# Shaping a minibinder for a DJ-1/PfpI protein

The target is a bacterial DJ-1/PfpI domain-containing protein.

Target sequence: MRADNRFVDFVKGFLLKNKPIFAICHGPQLFIQTGLASALKLTAYNTVRFDLYYAGAQVLDEPVVIDQNHKLITSRTPEDLPEFNKKIKAALA

Starting binder: GRYREVVRDRGHPAVIIIRDDDDDDDDSIVIQIVRADNDDEYEVYAQLRFPGRRVEDVRAYIENGIIVVIINLRNGDRVLIIADFQ

The structures and binding effects here are all computed estimates that would need confirming by experiment.

## The binder's last strand and its surroundings

Does Q86N weaken or strengthen binding to the target?

Result: Neither; predicted binding is steady. The binder's terminal Q86 rests against target H26, which the shorter asparagine only grazes, so this contact seems dispensable. The starting binder remains the parent sequence, on which each step builds until a variant beats it.

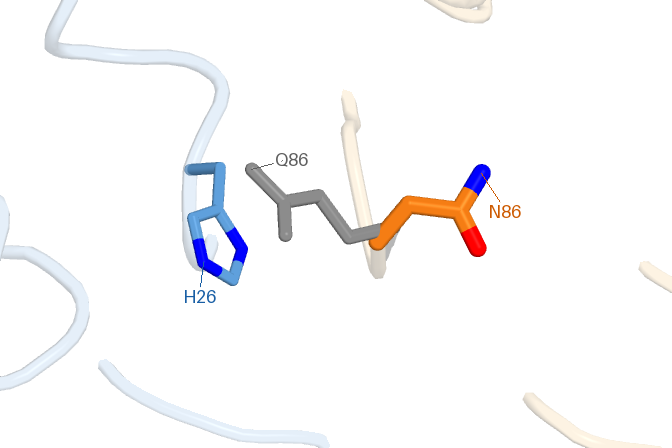
Q86N beside target H26, with the old side chain gray, the new one orange and target residues blue. Here and below, any dashes link polar atoms that lie close in one sampled model; a bond that most other predictions lack is treated as absent in the text.

What happens to affinity when L80F, I81K and I82V are introduced together?

Result: Predicted affinity falls sharply. In the parent sequence, binder L80 and I82 hydrogen-bond to the target backbone along P20, F22 and I24. Their side chains meet a hydrophobic patch including target F10, V11, F14 and L30, while binder I81 covers target F22. The variant cannot be placed reliably. It probably spoils this nonpolar fit, though no single replacement can be blamed.

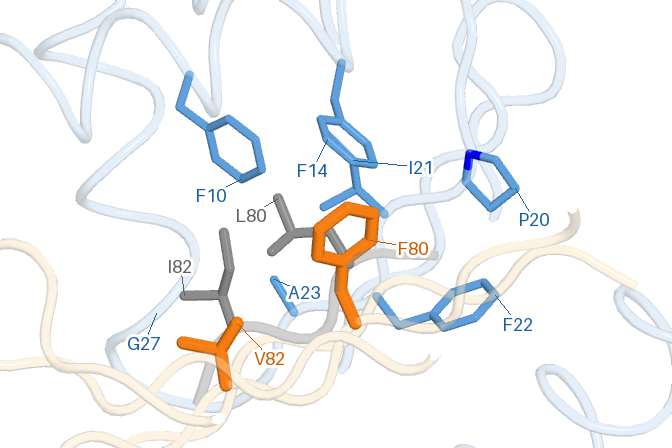
L80F and I82V laid onto the parent's pose, near target F10, F14, I21 and F22.

If we swap in A83M, D84M and Q86S, does the binder hold on any differently?

Result: Not really; the modelled hold is as before. Binder M83 reaches target I24, which alanine only brushed, while S86 largely lets go of target H26. Binder M84 keeps aspartate's backbone hydrogen bonds and packing with that histidine.

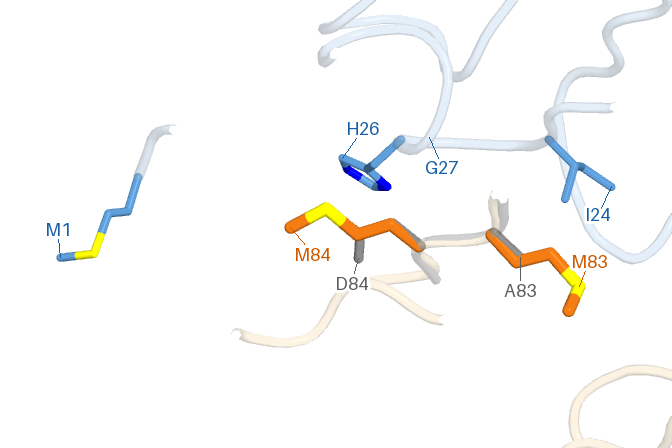
A83M and D84M with target M1, I24, H26 and G27.

Does Q47K make this binder stickier?

Result: No, it is predicted to be about equally sticky. Both glutamine and lysine only skim target N85.

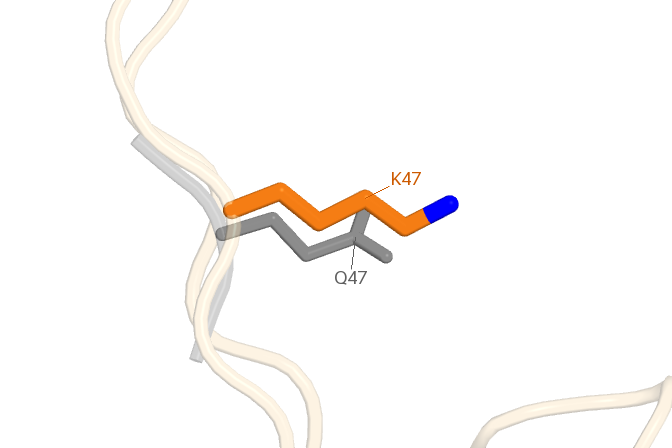
Q47K, with no target residue close enough to draw.

How should D84L rank against the parent sequence?

Result: Far below it in predicted binding. Leucine still lies against target H26, but the backbone-to-backbone hydrogen bond to it disappears, and binder F85 leaves target P78. This suggests that the strand's end slips in this variant.

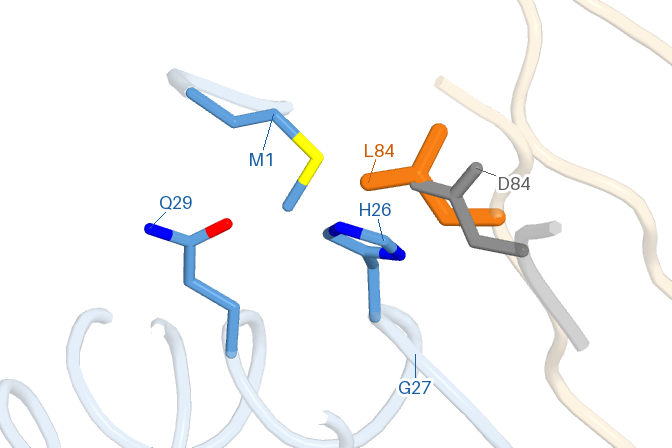
D84L with target M1, H26, G27 and Q29.

Does I82W weaken or strengthen binding?

Result: It greatly weakens predicted binding. Binder I82 nestles among target V11, G27 and L30, and with tryptophan no dependable bound structure emerges. The double ring is probably too large for the space.

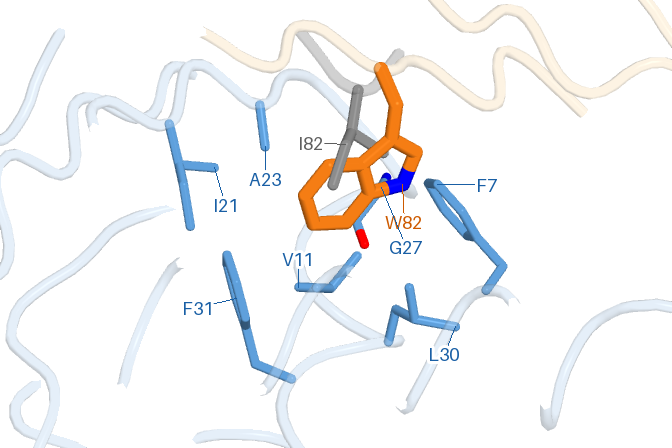
I82W among target F7, V11, G27 and L30.

## Around the target's last helix and P20

What happens to affinity with F50L, V68T and V79A?

Result: Computed affinity rises, and this becomes the parent sequence. Binder F50 leaned on target L92, whereas L50 only grazes target I88. Binder T68 retains target F7, and A79 keeps target P20 but gives up F22.

Elsewhere, binder D77 gains a salt bridge to target K19, binder L73 and R54 settle against target L92 and A93 respectively, and binder Y45 leaves target P78. Smaller side chains may let the surfaces seat differently, but the credit belongs to the replacements as a group.

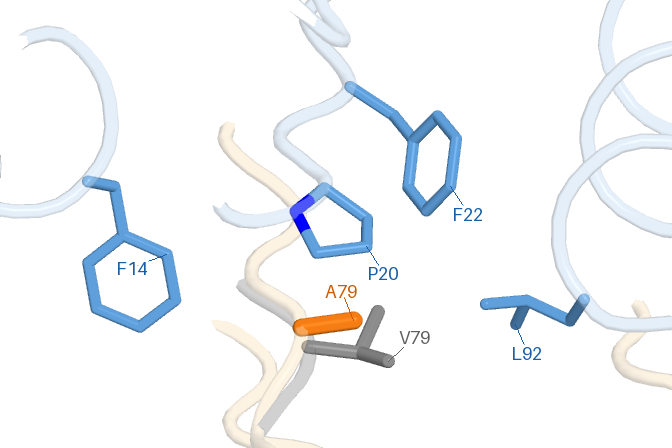
V79A with target F14, P20, F22 and L92.

If we swap in P51A, does the binder's hold change?

Result: Yes, it is predicted to lose hold. Proline touches target K89 and L92, while alanine keeps only K89. The lost nonpolar contact may matter when nothing makes up for it.

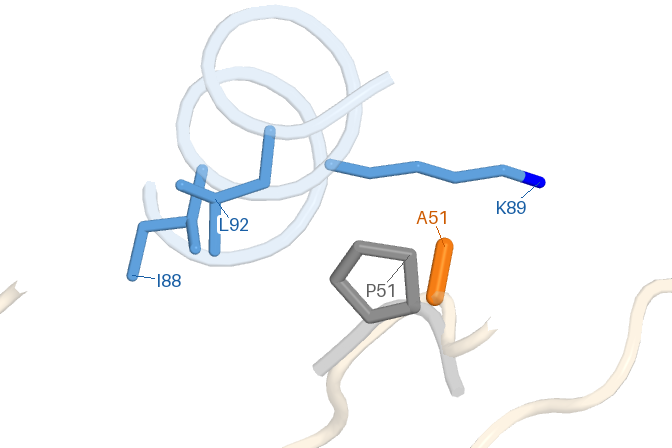
P51A beside target I88, K89 and L92.

Do P51Y, R54I and E63A make the binder stickier?

Result: No, its expected stickiness is about the same. Binder Y51 also keeps only target K89. Binder I54 gives up arginine's hydrogen bonds to the backbone of target L92 and A93 but lies against L92, and position 63 has no lasting contact either way. The L92 packing and new contacts with target L81 and N85 may offset the losses.

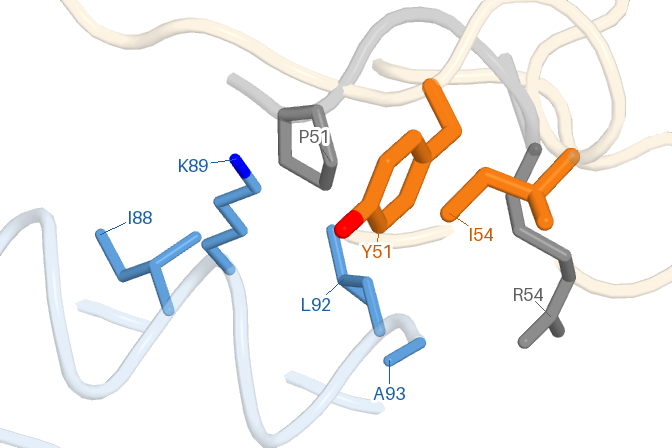
P51Y and R54I with target I88, K89, L92 and A93.

## Beside target H26

Where should D84A rank against the parent sequence?

Result: Level with it in predicted binding. Alanine preserves the packing and hydrogen bonds with target H26. Those bonds use the binder's backbone, which likely makes the acidic side chain unnecessary.

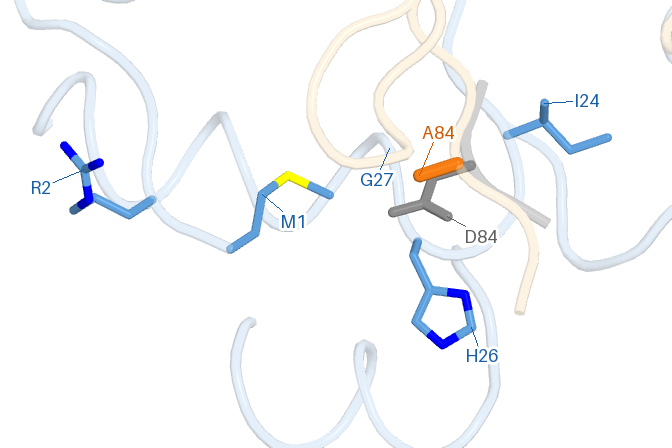
D84A near target I24, H26 and G27.

Does D84L weaken or strengthen binding in the current parent sequence?

Result: Neither; computed binding is steady. This time leucine keeps the backbone pairing with target H26 and also touches target M1. The same replacement was very costly earlier, so its effect appears to depend on whether the surrounding sequence lets that pairing survive.

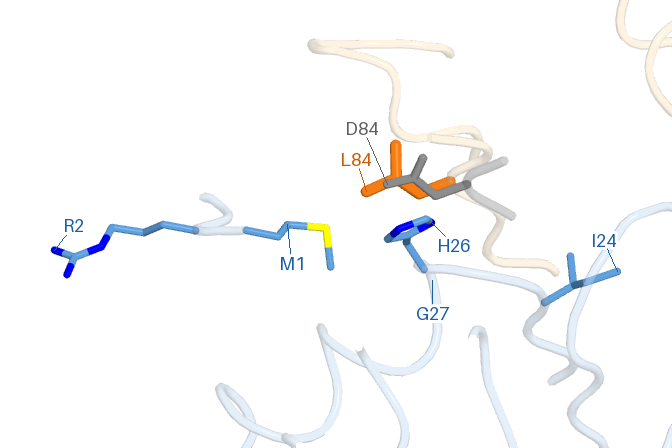
D84L near target M1, I24 and H26.

## The binder's middle strands and an outlying loop

What happens to affinity when A46D is introduced?

Result: Predicted affinity rises, and D46 is carried forward. Alanine had no lasting contact, but aspartate fits against target L81 and P82 and hydrogen-bonds to target N85. Binder I33 and Y45 also engage target L81, and Y45 regains target P78, although binder P51 loses its contacts and L80 leaves target V11. A short carboxylate is a good partner for an asparagine amide, and it plausibly anchors this strand to the helix.

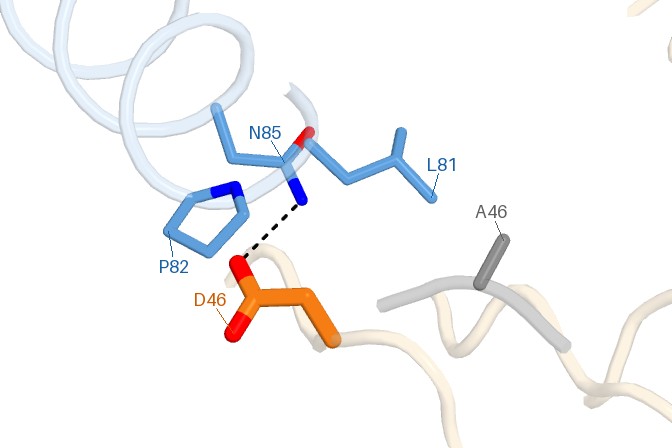
A46D with target L81, P82 and N85, the old binder laid onto the new pose.

If we swap in Q32E, does the binder hold on any differently?

Result: Yes, its modelled hold loosens. Neither side chain stays in touch with the target. Binder I81 loses target I88 while binder L80 regains target V11, but these shifts don't clearly explain the drop.

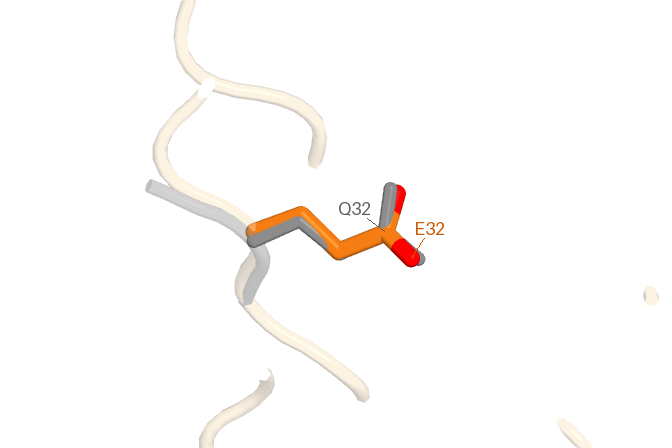
Q32E, with no target residue near enough to show.

Does D22E make the binder stickier?

Result: No, predicted stickiness is about equal. The charge is unchanged, and this loop position makes no sustained contact before or after.

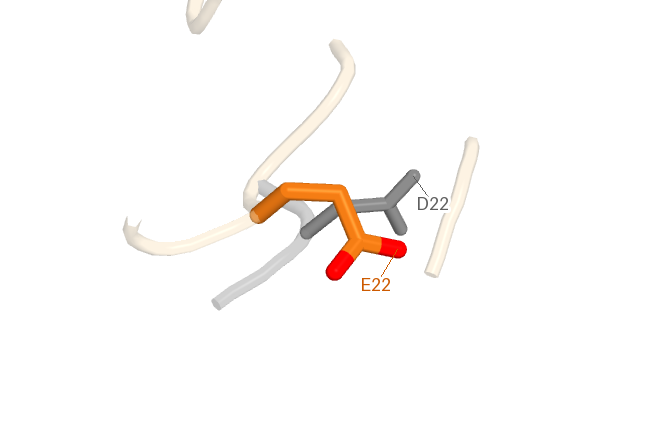
D22E, with no target residue within drawing range.

## Across the binder's sheet

How should the variant with N38D, R78E and A79V rank against the parent sequence?

Result: Below it in predicted binding. Binder position 38 stays out of contact, and V79 recovers target F22. Binder E78 keeps target F14, loses F10 and forms a salt bridge with K19, while binder D77 loses its own bridge to that lysine. The charge pair thus moves, perhaps for no net gain, and some packing on target L81 and P82 goes too. This step cannot separate the replacements' effects.

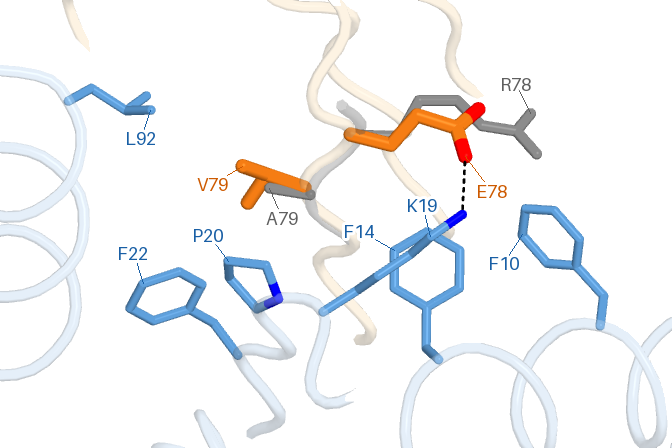
R78E and A79V with target F10, F14, K19, P20 and F22.

Do D77V, R78K and L80Q weaken or strengthen binding?

Result: They weaken predicted binding. Binder V77 trades the salt bridge to target K19 for contact with P20, and binder K78 keeps target F14 but not F10. Binder Q80 retains leucine's contacts, yet sets a polar amide against target F10, F14 and I21. Both that mismatch and the lost bridge could contribute.

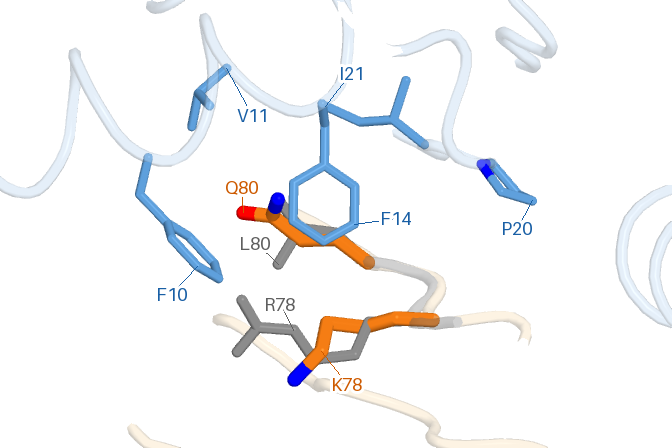
R78K and L80Q with target F10, F14, P20 and I21.

What happens to affinity with Y45G, D46I and R54L?

Result: Computed affinity falls. Glycine gives up most of tyrosine's packing against target P78 and L81. Isoleucine loses all of aspartate's contacts, including the bond to target N85, and leucine cannot reproduce arginine's hydrogen bonds to target L92 and A93. Any of these losses could be responsible.

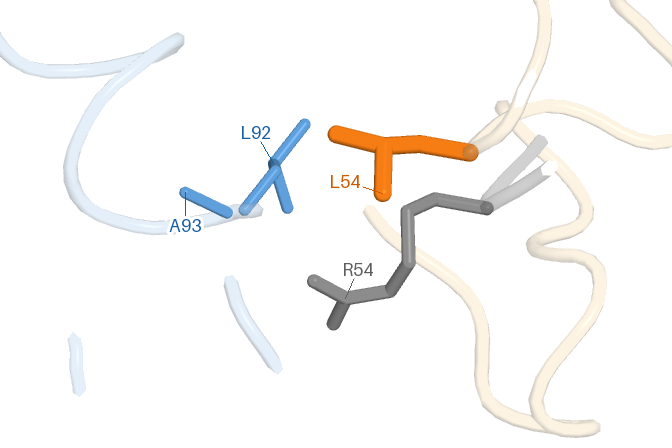
R54L beside target L92 and A93.

If we swap in E63R, does the binder's hold change?

Result: Not really; it is predicted to hold as before. Neither residue engages the target consistently, which probably explains why reversing the charge matters so little.

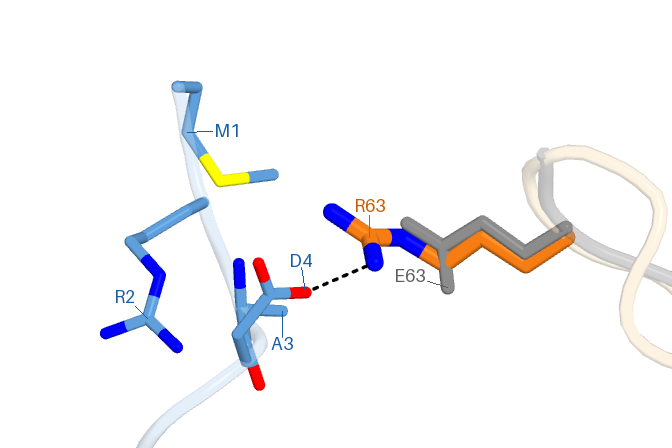
E63R with target M1, R2, A3 and D4.

## The whole interface

The best design carries A46D, F50L, V68T and V79A, and is predicted to bind far better than the starting binder.

Final sequence: GRYREVVRDRGHPAVIIIRDDDDDDDDSIVIQIVRADNDDEYEVYDQLRLPGRRVEDVRAYIENGIITVIINLRNGDRALIIADFQ

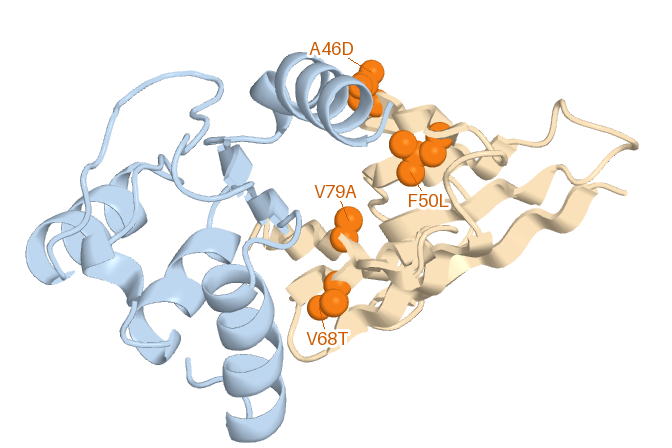
The final complex, with the target pale blue, the binder pale orange and side chains that differ from the start as orange spheres.

The predictions favor a binder strand that pairs its backbone with the target from P20 to H26. Along it, they favor medium-sized hydrophobic side chains: binder L80 against target F10, F14 and I21, binder I81 against target F22, and binder I82 against target V11, G27 and L30. Binder F85 adds aromatic packing at one end, and acidic D77 meets target K19 at the other.

Along the target's last helix, they favor aspartate at binder 46, facing target N85, with aromatic Y45 and hydrogen-bonding R54 retained on the binder. The binder's L50, T68 and A79 are supported only as a set.

Binder positions 22, 47, 63 and 86 tolerate the replacements tried, as does 84 where its backbone pairing survives. The predictions argue against tryptophan at 82, alanine at 51 and, for unclear reasons, glutamate at 32. They also disfavor combinations that put polar residues at 80 or 81, break the D77 salt bridge, or strip away the contacts at 45, 46 and 54.